The starting design was a nanobody set against an antibiotic biosynthesis monooxygenase from Thermincola. The structures and binding effects described here were model predictions, and experiments might show otherwise.

Target sequence: MIISIGRLVFKPGMEAKGLETVFENSALGAEQKGCLEATVLQNLDNPAEVLLISKWQDQVSYSNAITNLKRDPKARRLFLKVLPQLEKQPTYASYKILPT

Starting nanobody: EVQLVESGGGLVQAGGSLGLSCSASGLSIEEYNNGWYRQAPGKQREFVARIIMEGIIDYADTVKGRFTISRDNAKNTVYLQMNSLKPEDTAVYYCSSFEFGTESYWGQGTLVTVSS

Residues were numbered sequentially along each chain, without an antibody numbering scheme. The binder's CDR2 lay against the target's helical Leu80 and Leu83, while Phe100 in CDR3 rested on target Ile66, Leu69 and Tyr92. Binder Glu54 and Glu99 formed salt bridges with target Arg76, and binder Tyr37, Ser96 and Ser104 hydrogen-bonded to Gln89 in a target loop. Each trial applied swaps to the baseline, the best binder so far.

## Trial 1: CDR2 side chains

I52G, M53L, I56S and D58W were made together. Ile52 had contacted target Leu80 and Leu83, and Ile56 target Leu80, while Met53 and Asp58 only grazed the target. With these swaps, predicted binding was greatly diminished. No reliable pose emerged. Removing both isoleucines probably cost hydrophobic contact, although neither was tested alone.

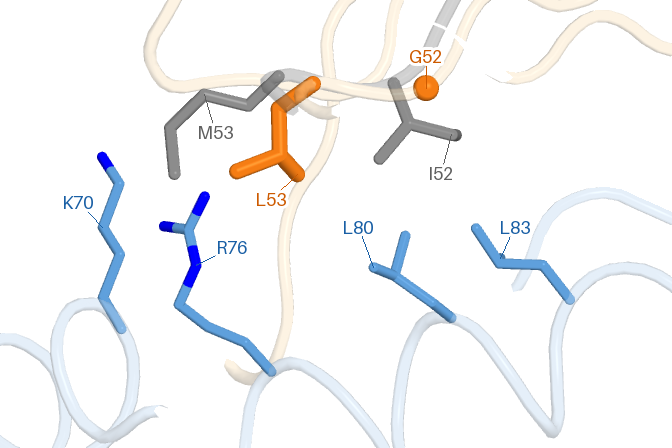
M53L and I52G near target Lys70, Arg76, Leu80 and Leu83, with old side chains in gray, new ones in orange and target residues in blue. Each close-up shows one of several predicted models, with close polar atoms joined by dashes; the description keeps to bonds found in a majority of the models.

## Trial 2: Position 33

N33F replaced a CDR1 asparagine that lay against target Phe79. Carrying it, the binder was predicted to bind worse than the baseline. Its placement became uncertain, perhaps because this interface could not accommodate the larger ring.

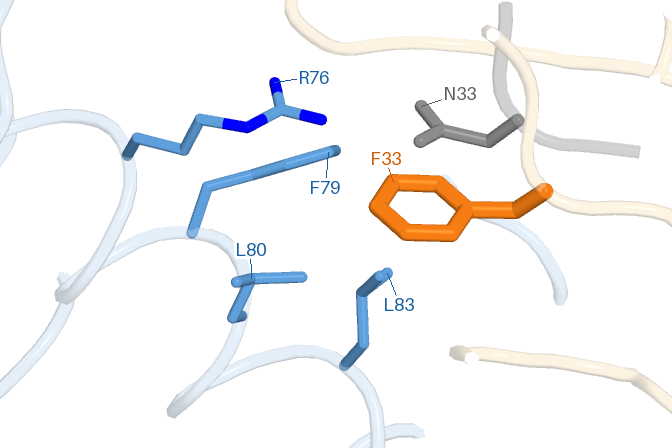
N33F beside target Arg76, Phe79, Leu80 and Leu83.

## Trial 3: Position 100

F100L exchanged the CDR3 ring resting on target Ile66, Leu69 and Tyr92 for a smaller, aliphatic side chain. The swap left predicted binding about the same and was not kept. Leucine met target Phe79 and Tyr92, suggesting that this hydrophobic patch did not require an aromatic partner.

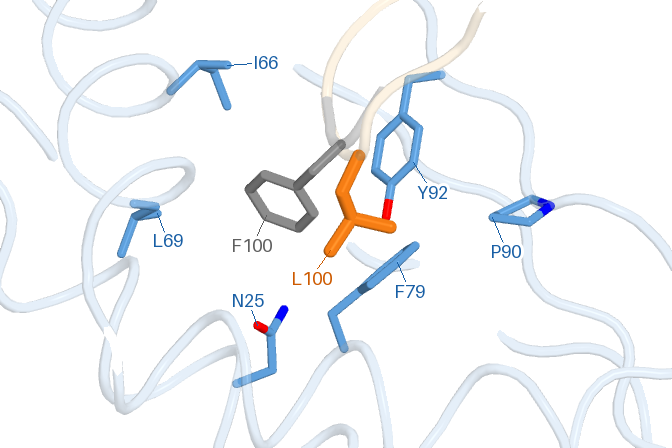
F100L among target Ile66, Leu69, Phe79 and Tyr92.

## Trial 4: Hydrogen-bonding positions

E31S, G101P and S104H came next. The backbones of Glu31 and Gly101 had hydrogen-bonded to target Lys70 and Tyr62 respectively, and Ser104 to target Gln89. In their presence, modelled binding fell sharply. No dependable pose remained. Proline lacks an amide hydrogen and restricts the backbone, so it may have distorted CDR3.

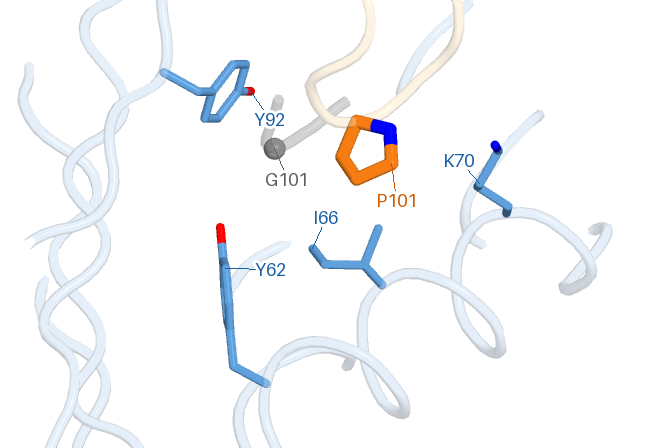
G101P near target Tyr62, Ile66, Lys70 and Tyr92.

## Trial 5: The middle of CDR3

This trial combined F98G, E99G, G101T and T102S. Phe98 had leaned on target Gln89, Glu99 had engaged target Lys70 and Arg76, Gly101 had bonded to target Tyr62, and Thr102 had brushed target Tyr92. The variant was predicted to bind far worse than the baseline. It could not be placed reliably, plausibly because the new glycines removed a ring and a charge while loosening the loop.

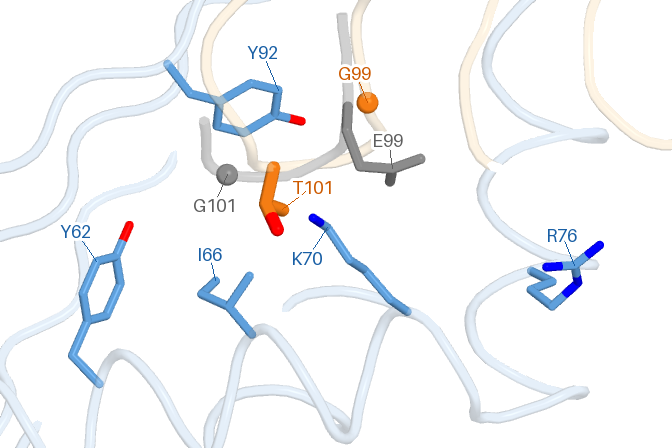
G101T and E99G near target Tyr62, Ile66, Lys70, Arg76 and Tyr92.

## Trial 6: Positions 50, 100 and 104

R50N and S104G accompanied F100L. Arg50 had lain against target Leu83 and bonded to its backbone, Ser104 had bonded to target Gln89, and Phe100 had covered the patch around target Leu69. The combination weakened predicted binding and left the pose unresolved. Since F100L alone was neutral, the lost polar anchors were the likelier cause.

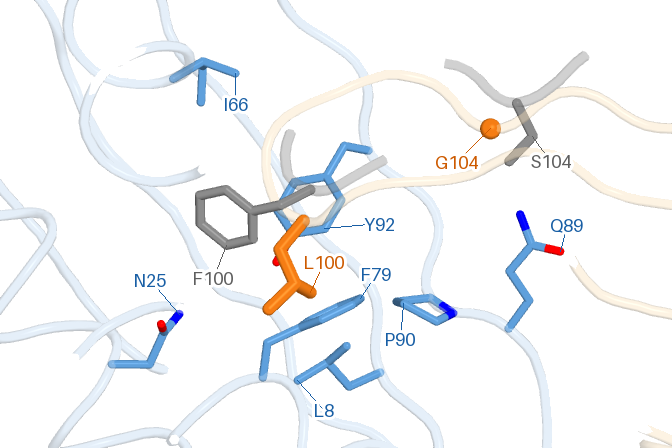
F100L and S104G near target Ile66, Phe79, Gln89 and Tyr92.

## Trial 7: Positions 30, 57, 100 and 101

E30S and I57L, at positions without steady target contact, joined F100M and G101L. Phe100 had touched target Ile66, Leu69 and Tyr92, and Gly101 target Tyr62. With all four present, computed binding was enhanced, and this design became the baseline.

Leu101 took over the former partners of Phe100, while Met100 reached target Leu69, Lys70, Ala75, Arg76 and Phe79. Binder Thr102 gained a hydrogen bond to target Lys70, although binder Asn33, Arg50 and Ile56 each lost an interaction. Wider hydrophobic coverage probably helped, but no swap could be credited individually.

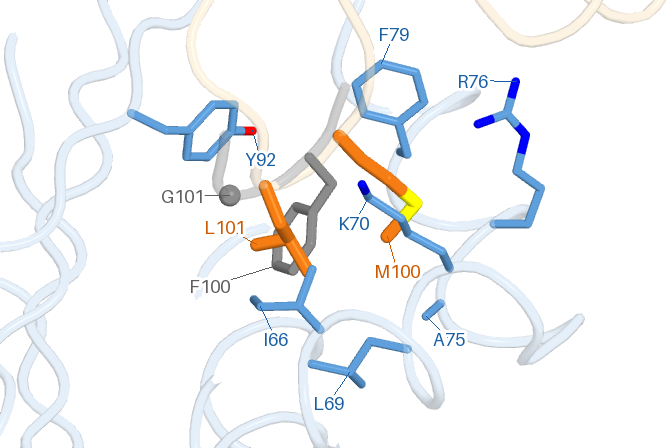
F100M and G101L against target Ile66, Leu69, Lys70, Ala75, Arg76, Phe79 and Tyr92.

## Trial 8: Along CDR3

S96H, M100I, L101H and T102Y altered the hydrophobic pair at 100 and 101, along with the residues bonding to target Gln89 and Lys70. Carrying them, the binder was expected to bind much worse than the baseline. No credible pose was found. Histidine may have suited the greasy patch poorly, and rings at 96 and 102 may have crowded their partners.

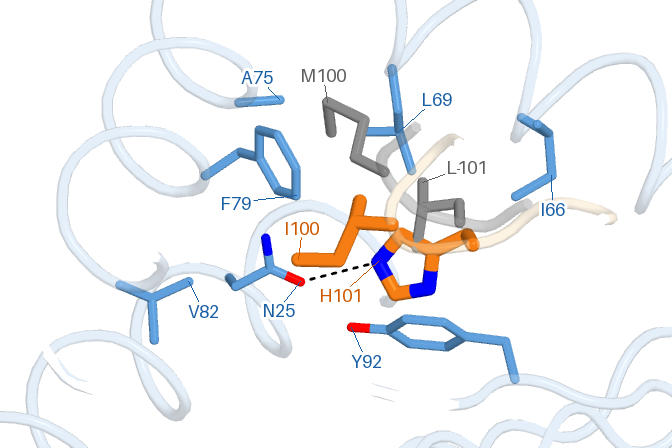
M100I and L101H near target Ile66, Leu69, Ala75, Phe79 and Tyr92.

## Trial 9: Position 54

E54D shortened a CDR2 acid paired with target Arg76. It weakened predicted binding. Yet Asp54 kept the salt bridge and touched target Leu80, and binder Arg50 regained its bond to the backbone of target Leu83, so the contacts did not explain the loss.

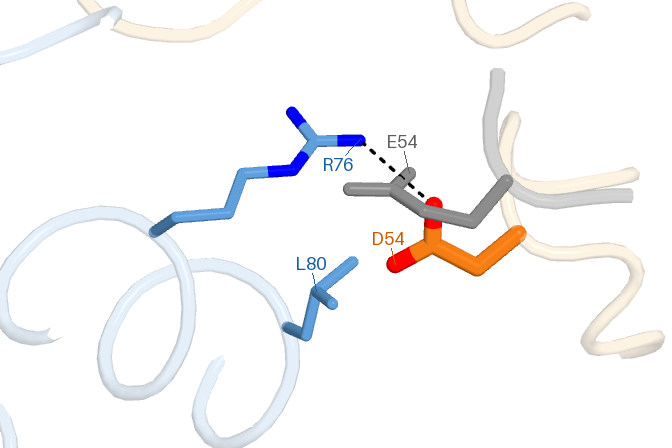
E54D beside target Arg76 and Leu80.

## Trial 10: Positions 53, 98 and 103

M53E, F98H and E103V were combined. Phe98 now sat against target Phe79, Leu83 and Gln89, whereas Met53 and Glu103 merely skimmed target Arg76 and Tyr92 respectively. In their presence, predicted binding dropped steeply. The pose was indeterminate, possibly because polar histidine substituted poorly for phenylalanine among hydrophobic neighbors.

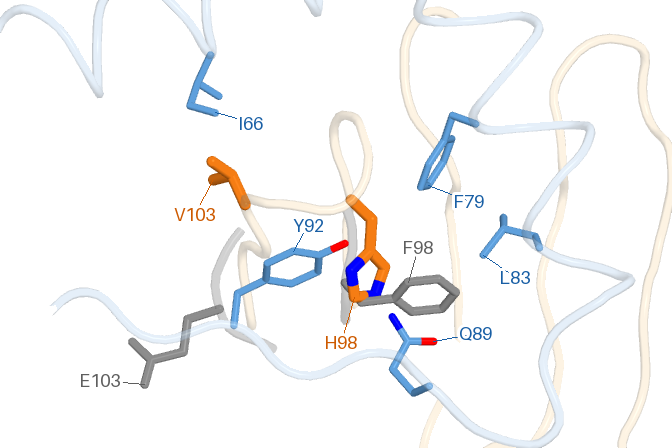
F98H and E103V near target Ile66, Phe79, Leu83, Gln89 and Tyr92.

## Trial 11: Aromatic swaps

E54F, M100Y and E103F replaced an acid paired with target Arg76, the methionine spanning target Leu69 to Phe79, and an acid barely reaching target Tyr92. This binder was predicted to bind far worse than the baseline. It found no convincing placement. The lost salt bridge, or a stiff ring in place of flexible methionine, could have contributed.

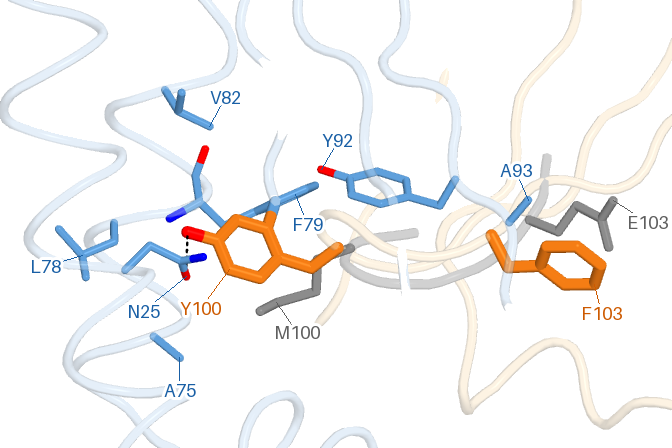
M100Y and E103F near target Ala75, Leu78, Phe79 and Tyr92.

## Trial 12: Position 33

N33F was tried on the current baseline, where Asn33 hydrogen-bonded to target Arg76. The swap improved predicted binding and was carried forward.

The pose shifted, with Phe33 settling on target Phe79, Leu80 and Leu83. Binder Tyr37 bonded to the backbone of target Gln89, and binder Phe47 met target Lys11, which also came near the like-charged binder Arg50. Binder Glu54 lost its salt bridge, and Met100 and Thr102 their respective packing and hydrogen bond with target Lys70. Because the same swap had scored as a loss in trial 2, the changes from trial 7 had presumably allowed the ring to reach this hydrophobic surface.

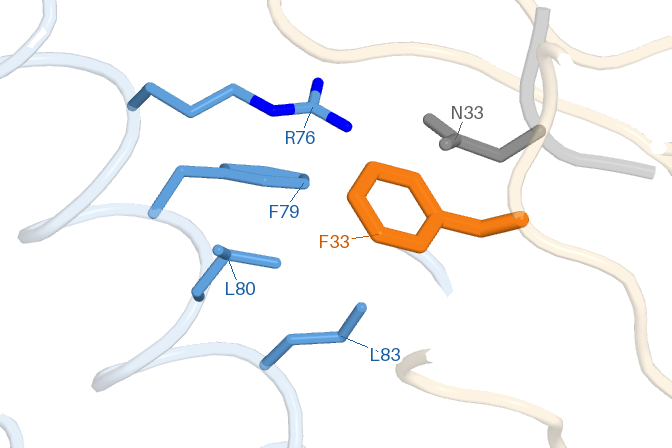
N33F beside target Arg76, Phe79, Leu80 and Leu83.

## Trial 13: Positions 50, 53, 98 and 103

R50Y, M53V, F98V and E103Q were made together. Arg50 had bonded to the backbones of target Leu83 and Leu86, and Glu103 to that of target Tyr92. Met53 had touched target Leu80, and Phe98 target Phe79, Leu83, Gln89 and Pro90. With these swaps, modelled binding was severely diminished. No trustworthy pose resulted. Any relief of repulsion from target Lys11 was apparently outweighed, perhaps by lost hydrogen bonds and packing.

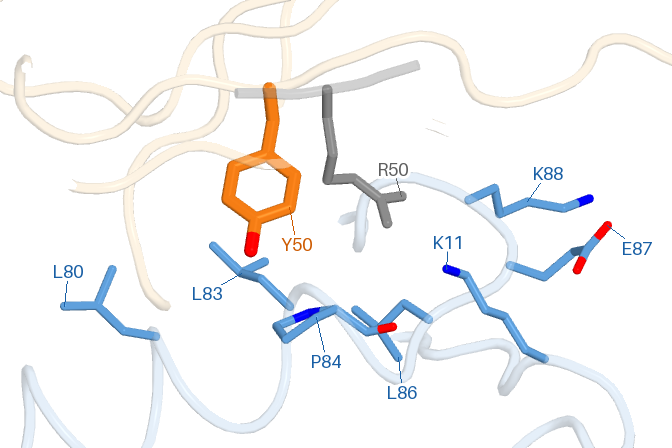
R50Y near target Lys11, Leu83, Pro84, Leu86 and Glu87.

## Trial 14: Position 55

G55D added a charge at a CDR2 position with no lasting target contact. The variant was predicted to bind like the baseline and was set aside. Asp55 also made no steady contact, which probably accounted for the tolerance.

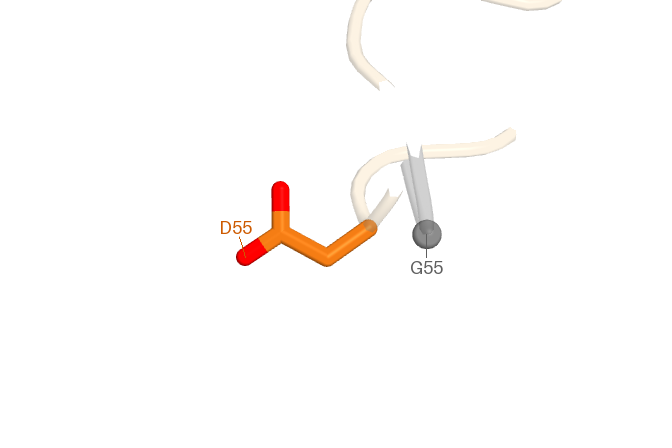
G55D, with no target residue close enough to be drawn.

## Trial 15: Positions 31, 56 and 102

E31K and I56K, at positions now without steady contact, came with T102S, where threonine only brushed target Lys70 and Tyr92. Together they improved predicted binding and entered the baseline. Ser102 hydrogen-bonded to target Lys70 and binder Phe47 gained contact with target Glu87, while binder Tyr37 lost its bond to the backbone of target Gln89. Neither lysine engaged the target steadily. The serine's bond offered one explanation, but its effect was not isolated.

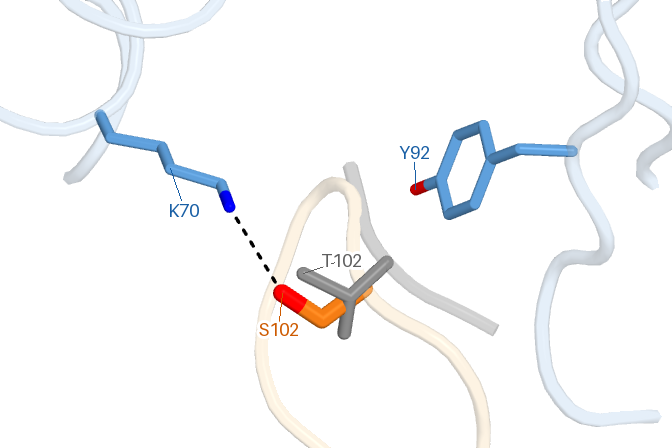
T102S beside target Lys70 and Tyr92.

## Trial 16: Position 103

E103P replaced a CDR3 glutamate that no longer made steady target contact. In its presence, predicted binding was diminished. Proline made no lasting contact either, and binder Phe47 lost touch with target Glu87, hinting at an indirect effect through loop shape.

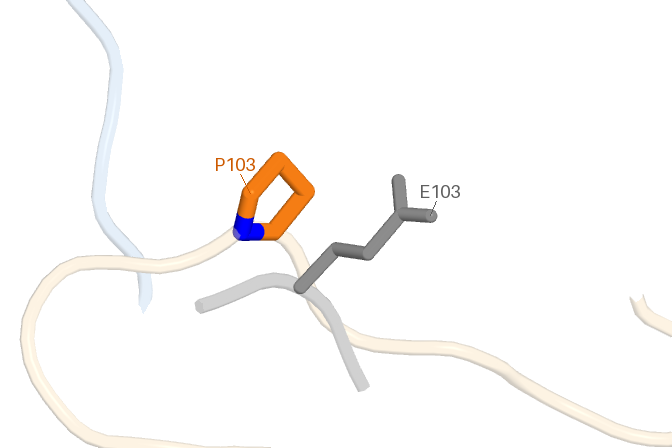
E103P, with no target residue near enough to be drawn.

## What the predictions favored

The best design came from trial 15 and carried E30S, E31K, N33F, I56K, I57L, F100M, G101L and T102S. It was predicted to bind far better than the starting design, with moderate confidence in its interface.

Final sequence: EVQLVESGGGLVQAGGSLGLSCSASGLSISKYFNGWYRQAPGKQREFVARIIMEGKLDYADTVKGRFTISRDNAKNTVYLQMNSLKPEDTAVYYCSSFEMLSESYWGQGTLVTVSS

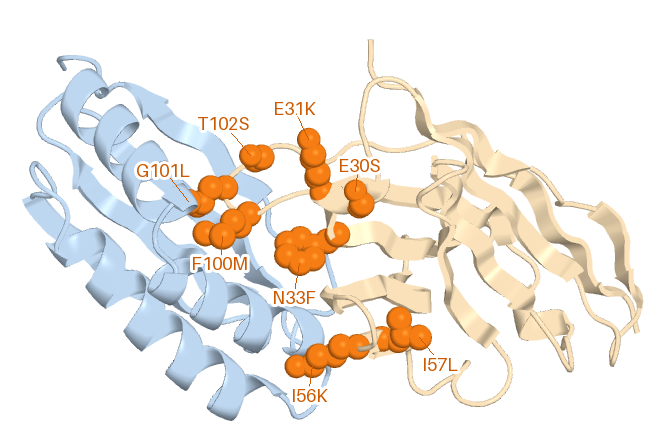
The whole final complex, with the target pale blue, the binder pale orange and side chains differing from the start as orange spheres.

The predictions favored broad hydrophobic coverage of the target's helices. Binder Phe33 and Phe98 shared target Phe79 and Leu83, flanked by binder Ile52 and Met53, although the ring at 33 helped only after the trial 7 swaps. Flexible Met100 lay over target Ala75 and Phe79, and aliphatic Leu101 over target Ile66 and Tyr92.

Polar partners framed this core: an acid at binder 99 for target Arg76, another at 58 for target Lys11, small hydroxyls at 96 and 102 for target Gln89 and Lys70, and arginine at 50 for the backbone of target Leu83 and Leu86.

The predictions argued against aspartate at binder 54 and proline at 103. Less certainly, since those swaps came in groups, they disfavored replacing Arg50, shrinking Ile52 or Phe98, and putting polar side chains or proline at 101.